Mutations in a minibinder designed against DNA repair protein RecO

Target, RecO from unclassified Elusimicrobiota (possibly a single domain): MYHRLQALVLKTGVSAEADKTVLLFTREWGKVSAVVPGAKKIKAKLSAAAEPVLECDFSVYLKTPNARSRVTGVRILNGFSSLRSDWRRFCMAQHCSEICDALTMYNSENAMKYDLLGRTWELLEKAENPKRIVLAFTMRFLKLSGYSFLDYIKRGNLQTTRSVYDVLLKISTMSGEALDADEGMDDSILSEVESCLEGYLNLYLTRPLHSKKFMSKIAVMEKQLAAAN

Starting binder: MSDKDEDDKEEKEEEKEFFFEMLKRLIKMFAKQFANSPEARKIIKKFLKSLIKELFEDVDKEDLEKIRDEFLKILDEFLEER

Backbone model:
Amino acid sequence: MYHRLQALVLKTGVSAEADKTVLLFTREWGKVSAVVPGAKKIKAKLSAAAEPVLECDFSVYLKTPNARSRVTGVRILNGFSSLRSDWRRFCMAQHCSEICDALTMYNSENAMKYDLLGRTWELLEKAENPKRIVLAFTMRFLKLSGYSFLDYIKRGNLQTTRSVYDVLLKISTMSGEALDADEGMDDSILSEVESCLEGYLNLYLTRPLHSKKFMSKIAVMEKQLAAAN
Amino acid sequence: MSDKDEDDKEEKEEEKEFFFEMLKRLIKMFAKQFANSPEARKIIKKFLKSLIKELFEDVDKEDLEKIRDEFLKILDEFLEER
Repeated sequence: MYHRLQALVLKTGVSAEADKTVLLFTREWGKVSAVVPGAKKIKAKLSAAAEPVLECDFSVYLKTPNARSRVTGVRILNGFSSLRSDWRRFCMAQHCSEICDALTMYNSENAMKYDLLGRTWELLEKAENPKRIVLAFTMRFLKLSGYSFLDYIKRGNLQTTRSVYDVLLKISTMSGEALDADEGMDDSILSEVESCLEGYLNLYLTRPLHSKKFMSKIAVMEKQLAAAN
Repeated sequence: MSDKDEDDKEEKEEEKEFFFEMLKRLIKMFAKQFANSPEARKIIKKFLKSLIKELFEDVDKEDLEKIRDEFLKILDEFLEER
């Protein structure tokens, strides 16, 4: 059976048989793992086009309804090219993909989660304040997953200062563009918001996110290189 | 338990693949920024060796050397692009 799926590429990997695999968040079927066959010239082209942080039309084949999808064609709908040339923004986009992967069941269609992730990648391309966009994504993706952080706080499970709560309310209610442009947001308060939101997110993670681990390991090197201007 | 150990191996392999791809993008950016400075090239190579050791700390010494040599080769290739 052949199908066409609109998908955001969350990550790539290698199967037990050494074929390339892709984890897709599809608009039609939710989260799906697919195999990219690697034995022929066409498959080399498919492999090169199936990278993280792409929106694509995927053509897939399933021998039976429960078989793993096999990729037969890929057409890139949005390459998010600005993210690919900015390692920090690319890491932020992958961070959002990791949250999506961690909080989303296989084969669970959710157009709101799909649109949120795709829109977040678009905003990250041009945002002046990309951290605000990632925090808004995190808050909203948790809410869509049934784990509203604002509700958790309102029920008394965590105490915050008024300044922290006001920022949490902004990131949960404002458009991405308005949030990016907000002139009253204090960096030290935003760092406190980031810390408490990450603590909350960690309640629902089974393992640390690779993007967070990567960023923590290179933070010192980045500062040293910047100081060597 | 072998099932728990196999899940840990898969998670570590995914982590290595993530770090490899991210590091390649990072190196490409640094190569472009510092392409015309021999002193900066030495500094980047020194930091790259240290970063690779920290990112891939669970890999045995022989495999770590292979990873390091691969990234140094990638860096040199990006530095030769003009």

All structures and binding effects described here are computed predictions, not measurements.

1. Due to the binder mutations Leu26→Tyr + Leu55→Asp, the predicted interaction is severely undermined relative to the starting design. In helix 1, Tyr26 keeps the contact with target Trp87 and also reaches Ile218 and Met221. In helix 2, Asp55 gives up leucine's packing against target Phe214 and Lys217. Either the lost nonpolar contact or the added bulk could be responsible. The starting design remains the current lead.

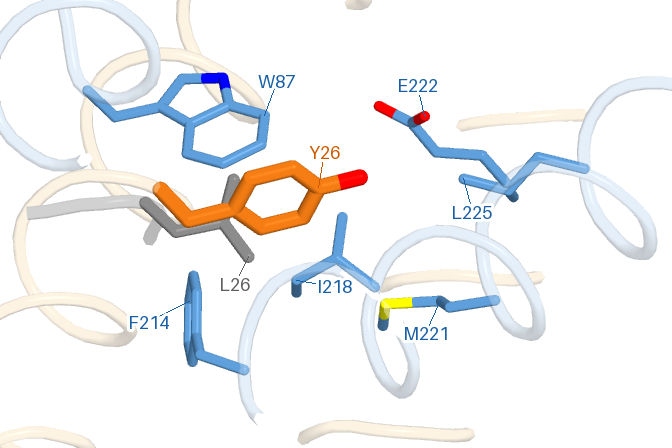
Leu26→Tyr, with the old side chain in gray, the new one in orange and target residues, including Trp87, Ile218 and Met221, in blue. Here and below, any dashes link polar atoms that lie close in one sampled model; only those that persist from model to model count as bonds in the text.

2. With Phe47→Tyr + Leu51→Glu, the binder's modeled hold on the target is looser. Both sites lie in helix 2. Tyr47 retains target Met221 but trades Leu225 for Lys217 and Ile218, while Glu51 leaves target Ile218 to form a salt bridge with Lys217. The ion pair may not compensate for making this hydrophobic face more polar, and neither mutation is kept.

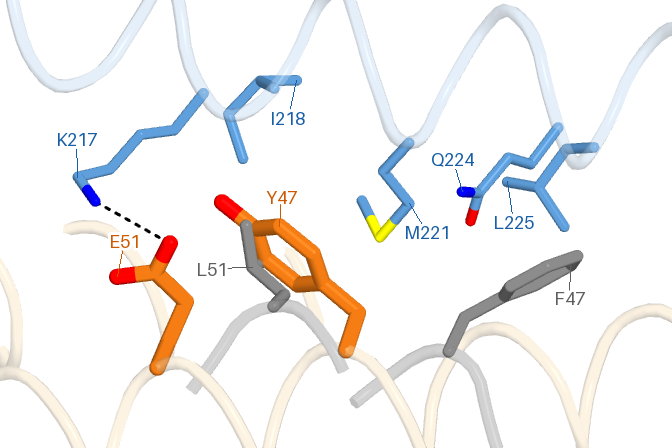
Phe47→Tyr + Leu51→Glu, with target Lys217, Ile218, Met221 and Leu225.

3. Variant Phe18→Ala is computed to be strongly destabilizing for binding and is discarded. The phenylalanine ring, in helix 1, rests against target Gln94, His210 and Ser211, whereas alanine makes no lasting contact. The binder shifts, and its Glu15 loses the salt bridge to target Lys213, suggesting that the ring anchors the helix.

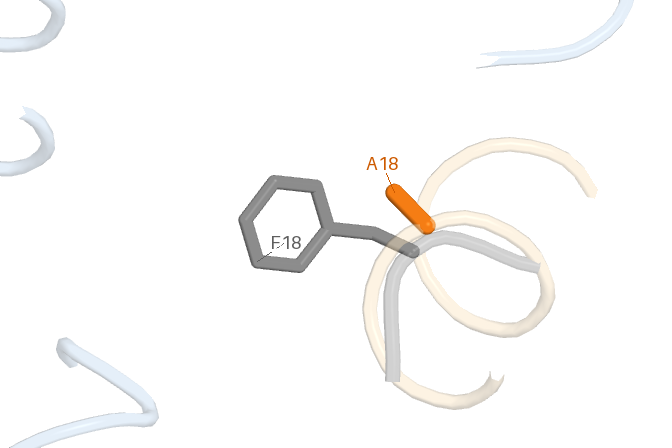
Phe18→Ala, with the old binder superimposed on the new pose and no target residue near enough to draw.

4. What is modeled here is Glu15→Thr, and it appears to leave binding about the same. This helix 1 residue loses its salt bridge to target Lys213, but stays against His210 and gains a hydrogen bond to it. One polar interaction may be substituting for the other. The current lead keeps Glu15.

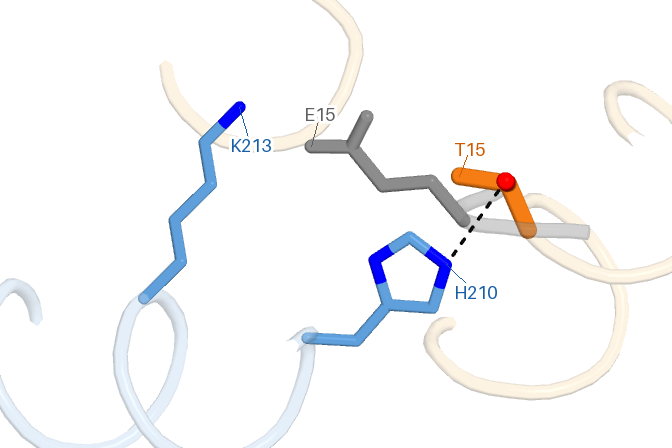
Glu15→Thr, with target His210 and Lys213.

5. Relative to the current lead, Phe19→Gln + Glu54→Phe is expected to reduce binding and is not retained. Binder Phe19 lies against target Lys213 and Phe214, whereas Gln19 only grazes Phe214 and Lys217. In helix 2, Phe54 still touches target Lys217, but the backbone hydrogen bond is gone. Lost aromatic packing at position 19 is a plausible cause, although the mutations are not separated.

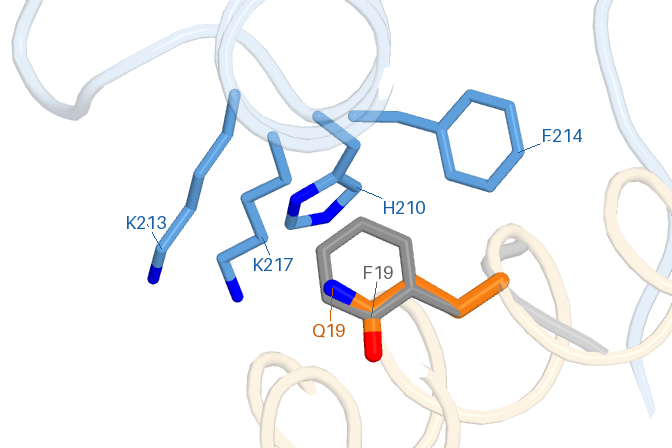
Phe19→Gln, with target His210, Lys213, Phe214 and Lys217.

6. Due to Met29→Gln, the predicted interaction is reinforced. Like methionine, glutamine at this helix 1 site packs against target Trp87, but it also hydrogen-bonds to that residue's backbone. An amide probably suits a site that offers a polar backbone group beside an aromatic ring. This variant becomes the current lead.

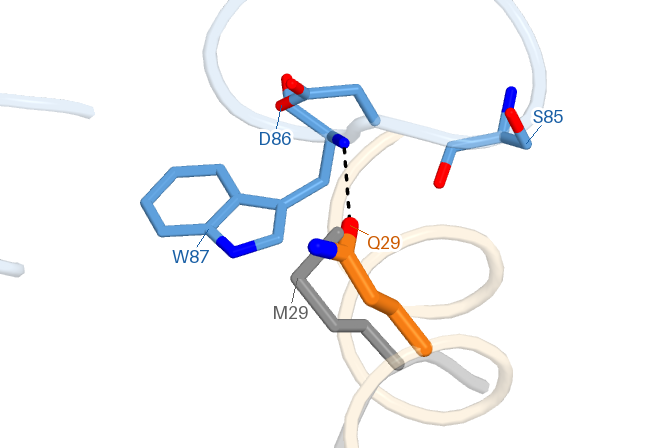
Met29→Gln, with target Ser85, Asp86 and Trp87.

7. With Glu21→His + Arg25→Val, the binder's computed hold is tighter. Glu21 has no persistent partner, whereas His21 hydrogen-bonds to target Thr12 and lies against Glu51 and Pro52. One turn along helix 1, Val25 removes a positive charge near target Arg84 and nestles against Arg84, Trp87 and Phe90. Binder Glu17 also engages target Thr12 and Gly13, although binder Gln29 loses its packing against Trp87. Both the broader interface and the relief of repulsion may contribute, and the pair is carried forward.

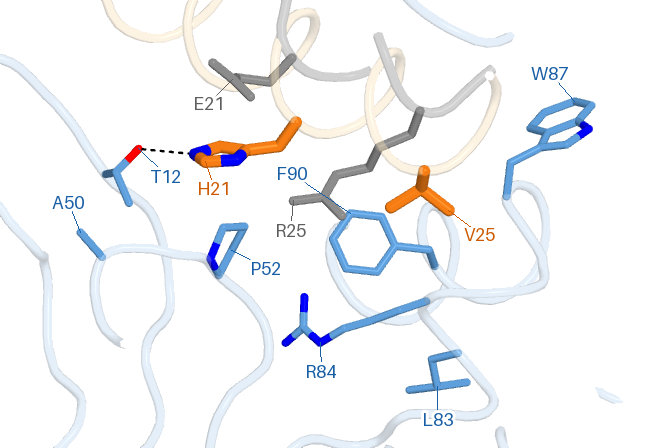
Glu21→His + Arg25→Val, with target Thr12, Pro52, Arg84, Trp87 and Phe90.

8. Variant Gln29→Asp + Phe47→Leu is predicted to be roughly neutral for binding. Asp29 preserves the hydrogen bond to the backbone of target Trp87 and adds packing there, perhaps offsetting the like charge it brings near Asp86. Leu47 covers target Met221 and Leu225 as phenylalanine does, so a ring seems unnecessary. The current lead is unchanged.

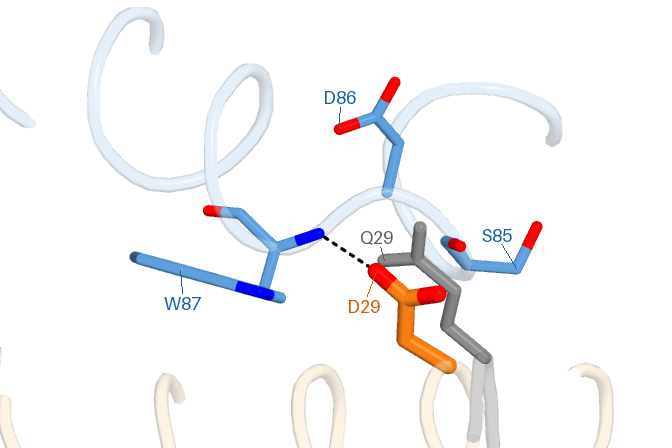
Gln29→Asp, with target Ser85, Asp86 and Trp87.

9. The case modeled is Val25→Phe + Phe47→Tyr, which appears to impair binding and is set aside. Phe25 keeps target Phe90 but loses Arg84 and Trp87, and nearby binder His21 loses its hydrogen bond to target Thr12. Tyr47 adds target Gln224 to the existing contacts. A ring may be too bulky at position 25, although a cost from the tyrosine cannot be excluded.

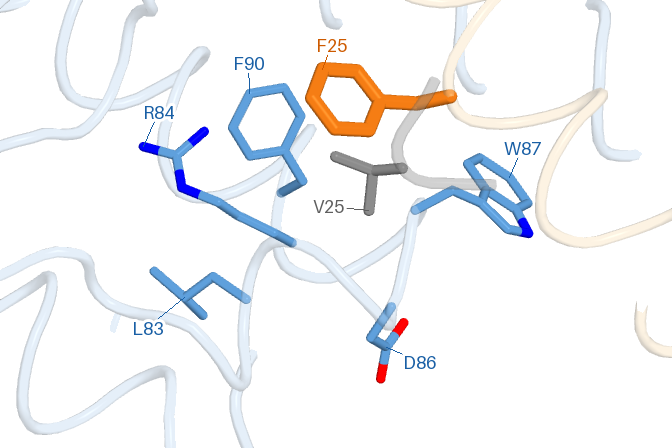
Val25→Phe, with target Arg84, Trp87 and Phe90.

10. Compared with the current lead, Glu11→Tyr + Lys24→Arg is expected to improve binding. In helix 1, Glu11 touches only target Arg207, while Tyr11 extends across Arg207, Pro208 and His210 and hydrogen-bonds to the Pro208 backbone. Arg24 loses the salt bridge that lysine makes with target Glu51. The contacts suggest a benefit from the tyrosine ring and hydroxyl, but neither mutation is tested alone. Both enter the current lead.

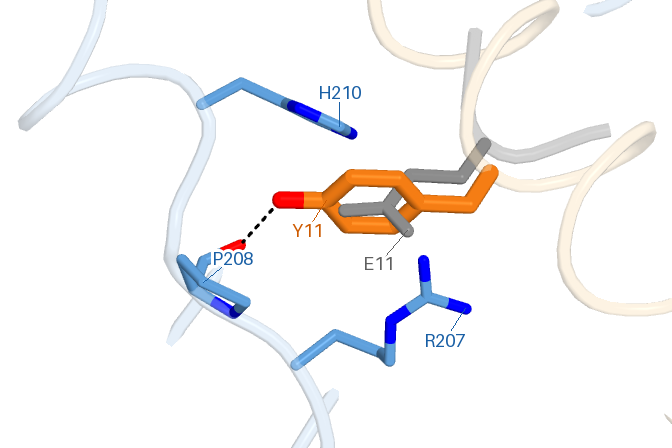
Glu11→Tyr, with target Arg207, Pro208 and His210.

11. After Phe20→Tyr, the predicted interaction is essentially undisturbed. Neither side chain at this helix 1 position engages the target consistently, so the added hydroxyl presumably has nothing to bind there. The current lead keeps Phe20.

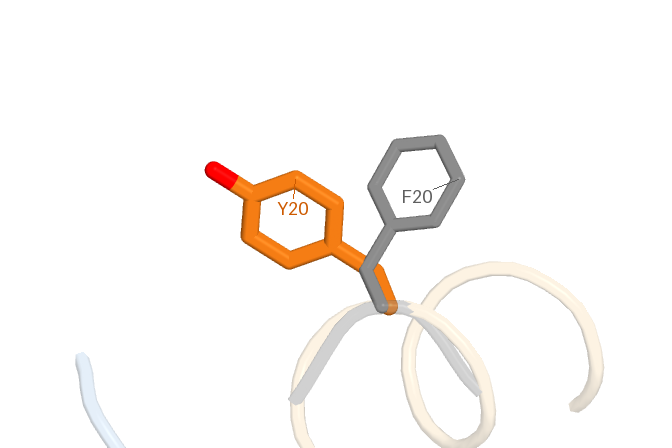
Phe20→Tyr, with no target residue close enough to show.

12. With Asp3→Lys + Leu26→Met, the binder's modeled hold is neither clearly tighter nor looser. Position 3, early in helix 1, has no stable target contact with either charge. Met26 keeps target Trp87 and also reaches Phe214, but one flexible hydrophobic side chain seems to serve about as well as the other. Neither mutation is adopted.

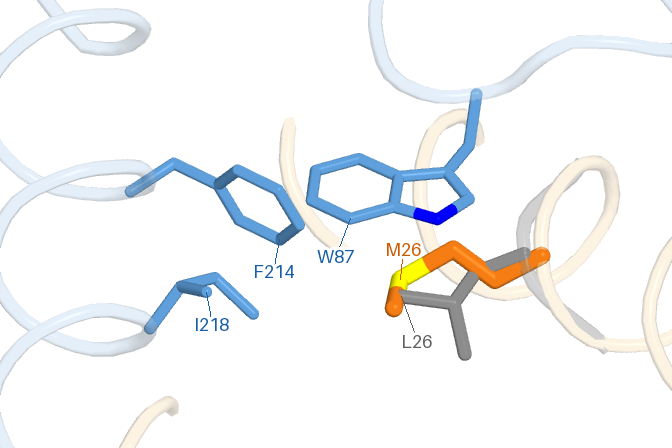
Leu26→Met, with target Trp87, Phe214 and Ile218.

13. Variant Phe71→Met is computed to be about neutral for binding and is not kept. The site lies in binder helix 3, and neither residue makes sustained contact with the target, which probably explains the tolerance.

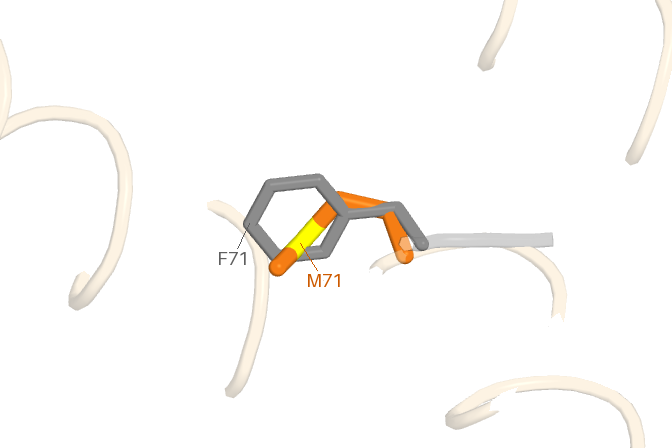
Phe71→Met, with no target residue near enough to draw.

14. Modeled here is His21→Arg + Leu26→Phe, which appears to impair binding. Arg21 hydrogen-bonds to target Thr12 and Gln94 and exchanges packing against Glu51 for Phe90, while Phe26 adds target Ile218. However, binder Glu17 no longer lies against target Thr12 and Gly13, and binder Val25 loses target Arg84. The larger side chains may gain contacts at their neighbors' expense. The current lead stands.

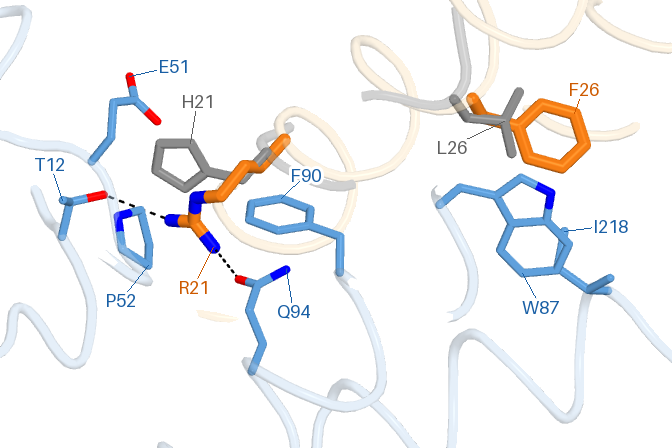
His21→Arg + Leu26→Phe, with target Thr12, Pro52, Trp87, Phe90, Gln94 and Ile218.

15. What Glu13→Lys + Leu26→Met does to predicted binding is essentially nothing. Position 13 in helix 1 lacks a regular target partner before and after the charge reversal. Met26 again spans target Trp87 and Phe214 without evident benefit, and the pair is not carried forward.

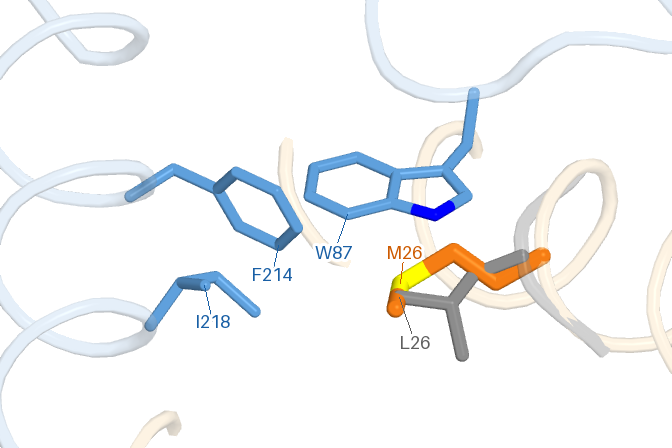
Leu26→Met, beside target Trp87, Phe214 and Ile218.

16. Due to Leu51→Met + Arg68→Phe, the computed interaction is undermined, and the variant is dropped. Binder Leu51 only brushes target Ile218 and Met221. Met51 settles against Met221, while neighboring binder Ser50 loses its contact with that residue. Binder position 68, in helix 3, has no lasting target contact in either form, so any effect from it is probably indirect.

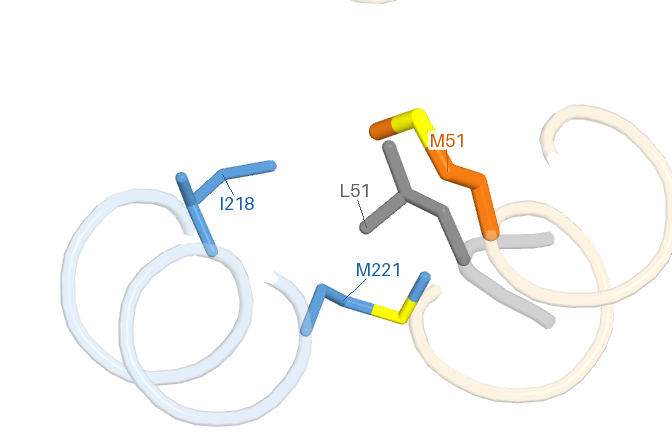
Leu51→Met, with target Ile218 and Met221.

17. With Glu15→Thr + Phe18→Thr, the binder's predicted hold is looser. Thr15 again replaces the salt bridge to target Lys213 with a hydrogen bond to His210. Thr18 touches target Gln94 and His210 but no longer Ser211. Because Glu15→Thr alone is neutral in an earlier lead, loss of the ring is the likelier cause, consistent with Phe18→Ala. Neither mutation is kept.

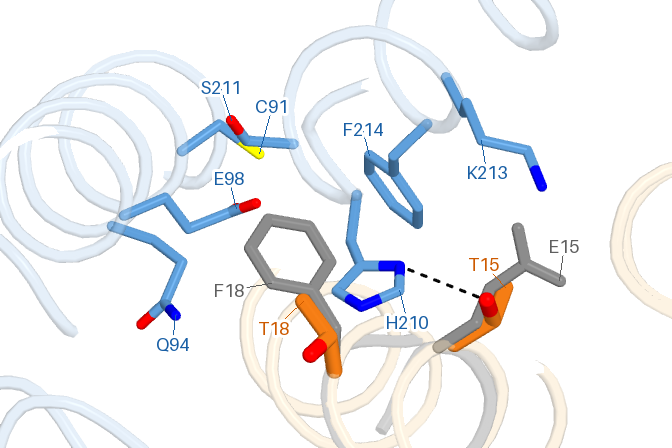
Glu15→Thr + Phe18→Thr, with target Gln94, His210, Ser211 and Lys213.

18. Variant Leu51→Met is predicted to be destabilizing for binding and is not adopted. Met51 again packs against target Met221 as binder Ser50 loses that contact. This mutation is thus unfavorable on its own and could account for variant 16. Branched leucine may fit better, but the contacts do not fully explain the penalty.

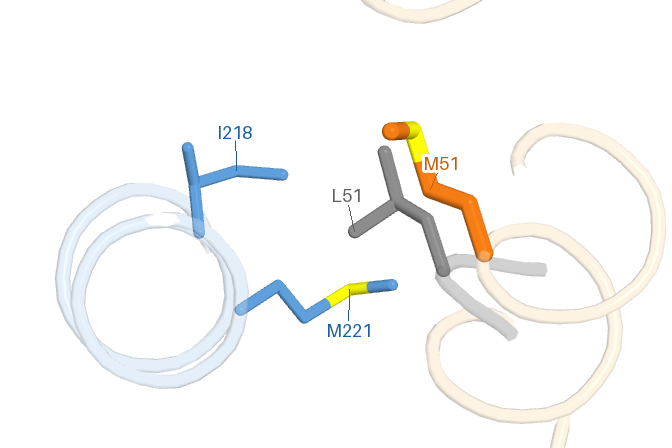
Leu51→Met, beside target Ile218 and Met221.

The best design overall carries Glu11→Tyr + Glu21→His + Lys24→Arg + Arg25→Val + Met29→Gln. It is predicted to bind far better than the starting design, and its interface is modeled with confidence.

Final binder: MSDKDEDDKEYKEEEKEFFFHMLRVLIKQFAKQFANSPEARKIIKKFLKSLIKELFEDVDKEDLEKIRDEFLKILDEFLEER

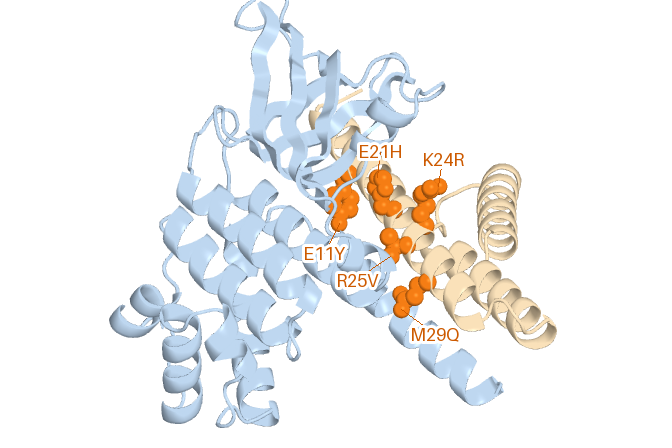
The final complex, with the target in pale blue, the binder in pale orange and side chains that differ from the start as orange spheres.

The predictions favor a binder whose helix 1 presents a hydrophobic center with polar contacts around it. The clearest requirement is a large side chain such as Phe18 against target Gln94, His210 and Ser211. Binder Phe19, Met22 and leucine or methionine at position 26 cover the target's aromatic surface of Trp87, Phe90 and Phe214. Position 29 benefits from a hydrogen-bonding partner, such as glutamine, for the backbone of target Trp87. On the evidence of paired mutations, the predictions also favor binder Tyr11 by target Pro208, binder His21 by target Thr12, and a compact, uncharged binder Val25 by target Arg84. In helix 2, they favor phenylalanine or leucine at position 47 and leucine at 51 and 55, facing the target helix from Phe214 to Leu225.

The predictions disfavor small residues at binder position 18 and methionine at 51. Polar replacements at 19, 51 or 55, rings at 25 or 26, arginine at 21, tyrosine at 47 and phenylalanine at 54 also warrant caution, although each is tested only alongside another mutation.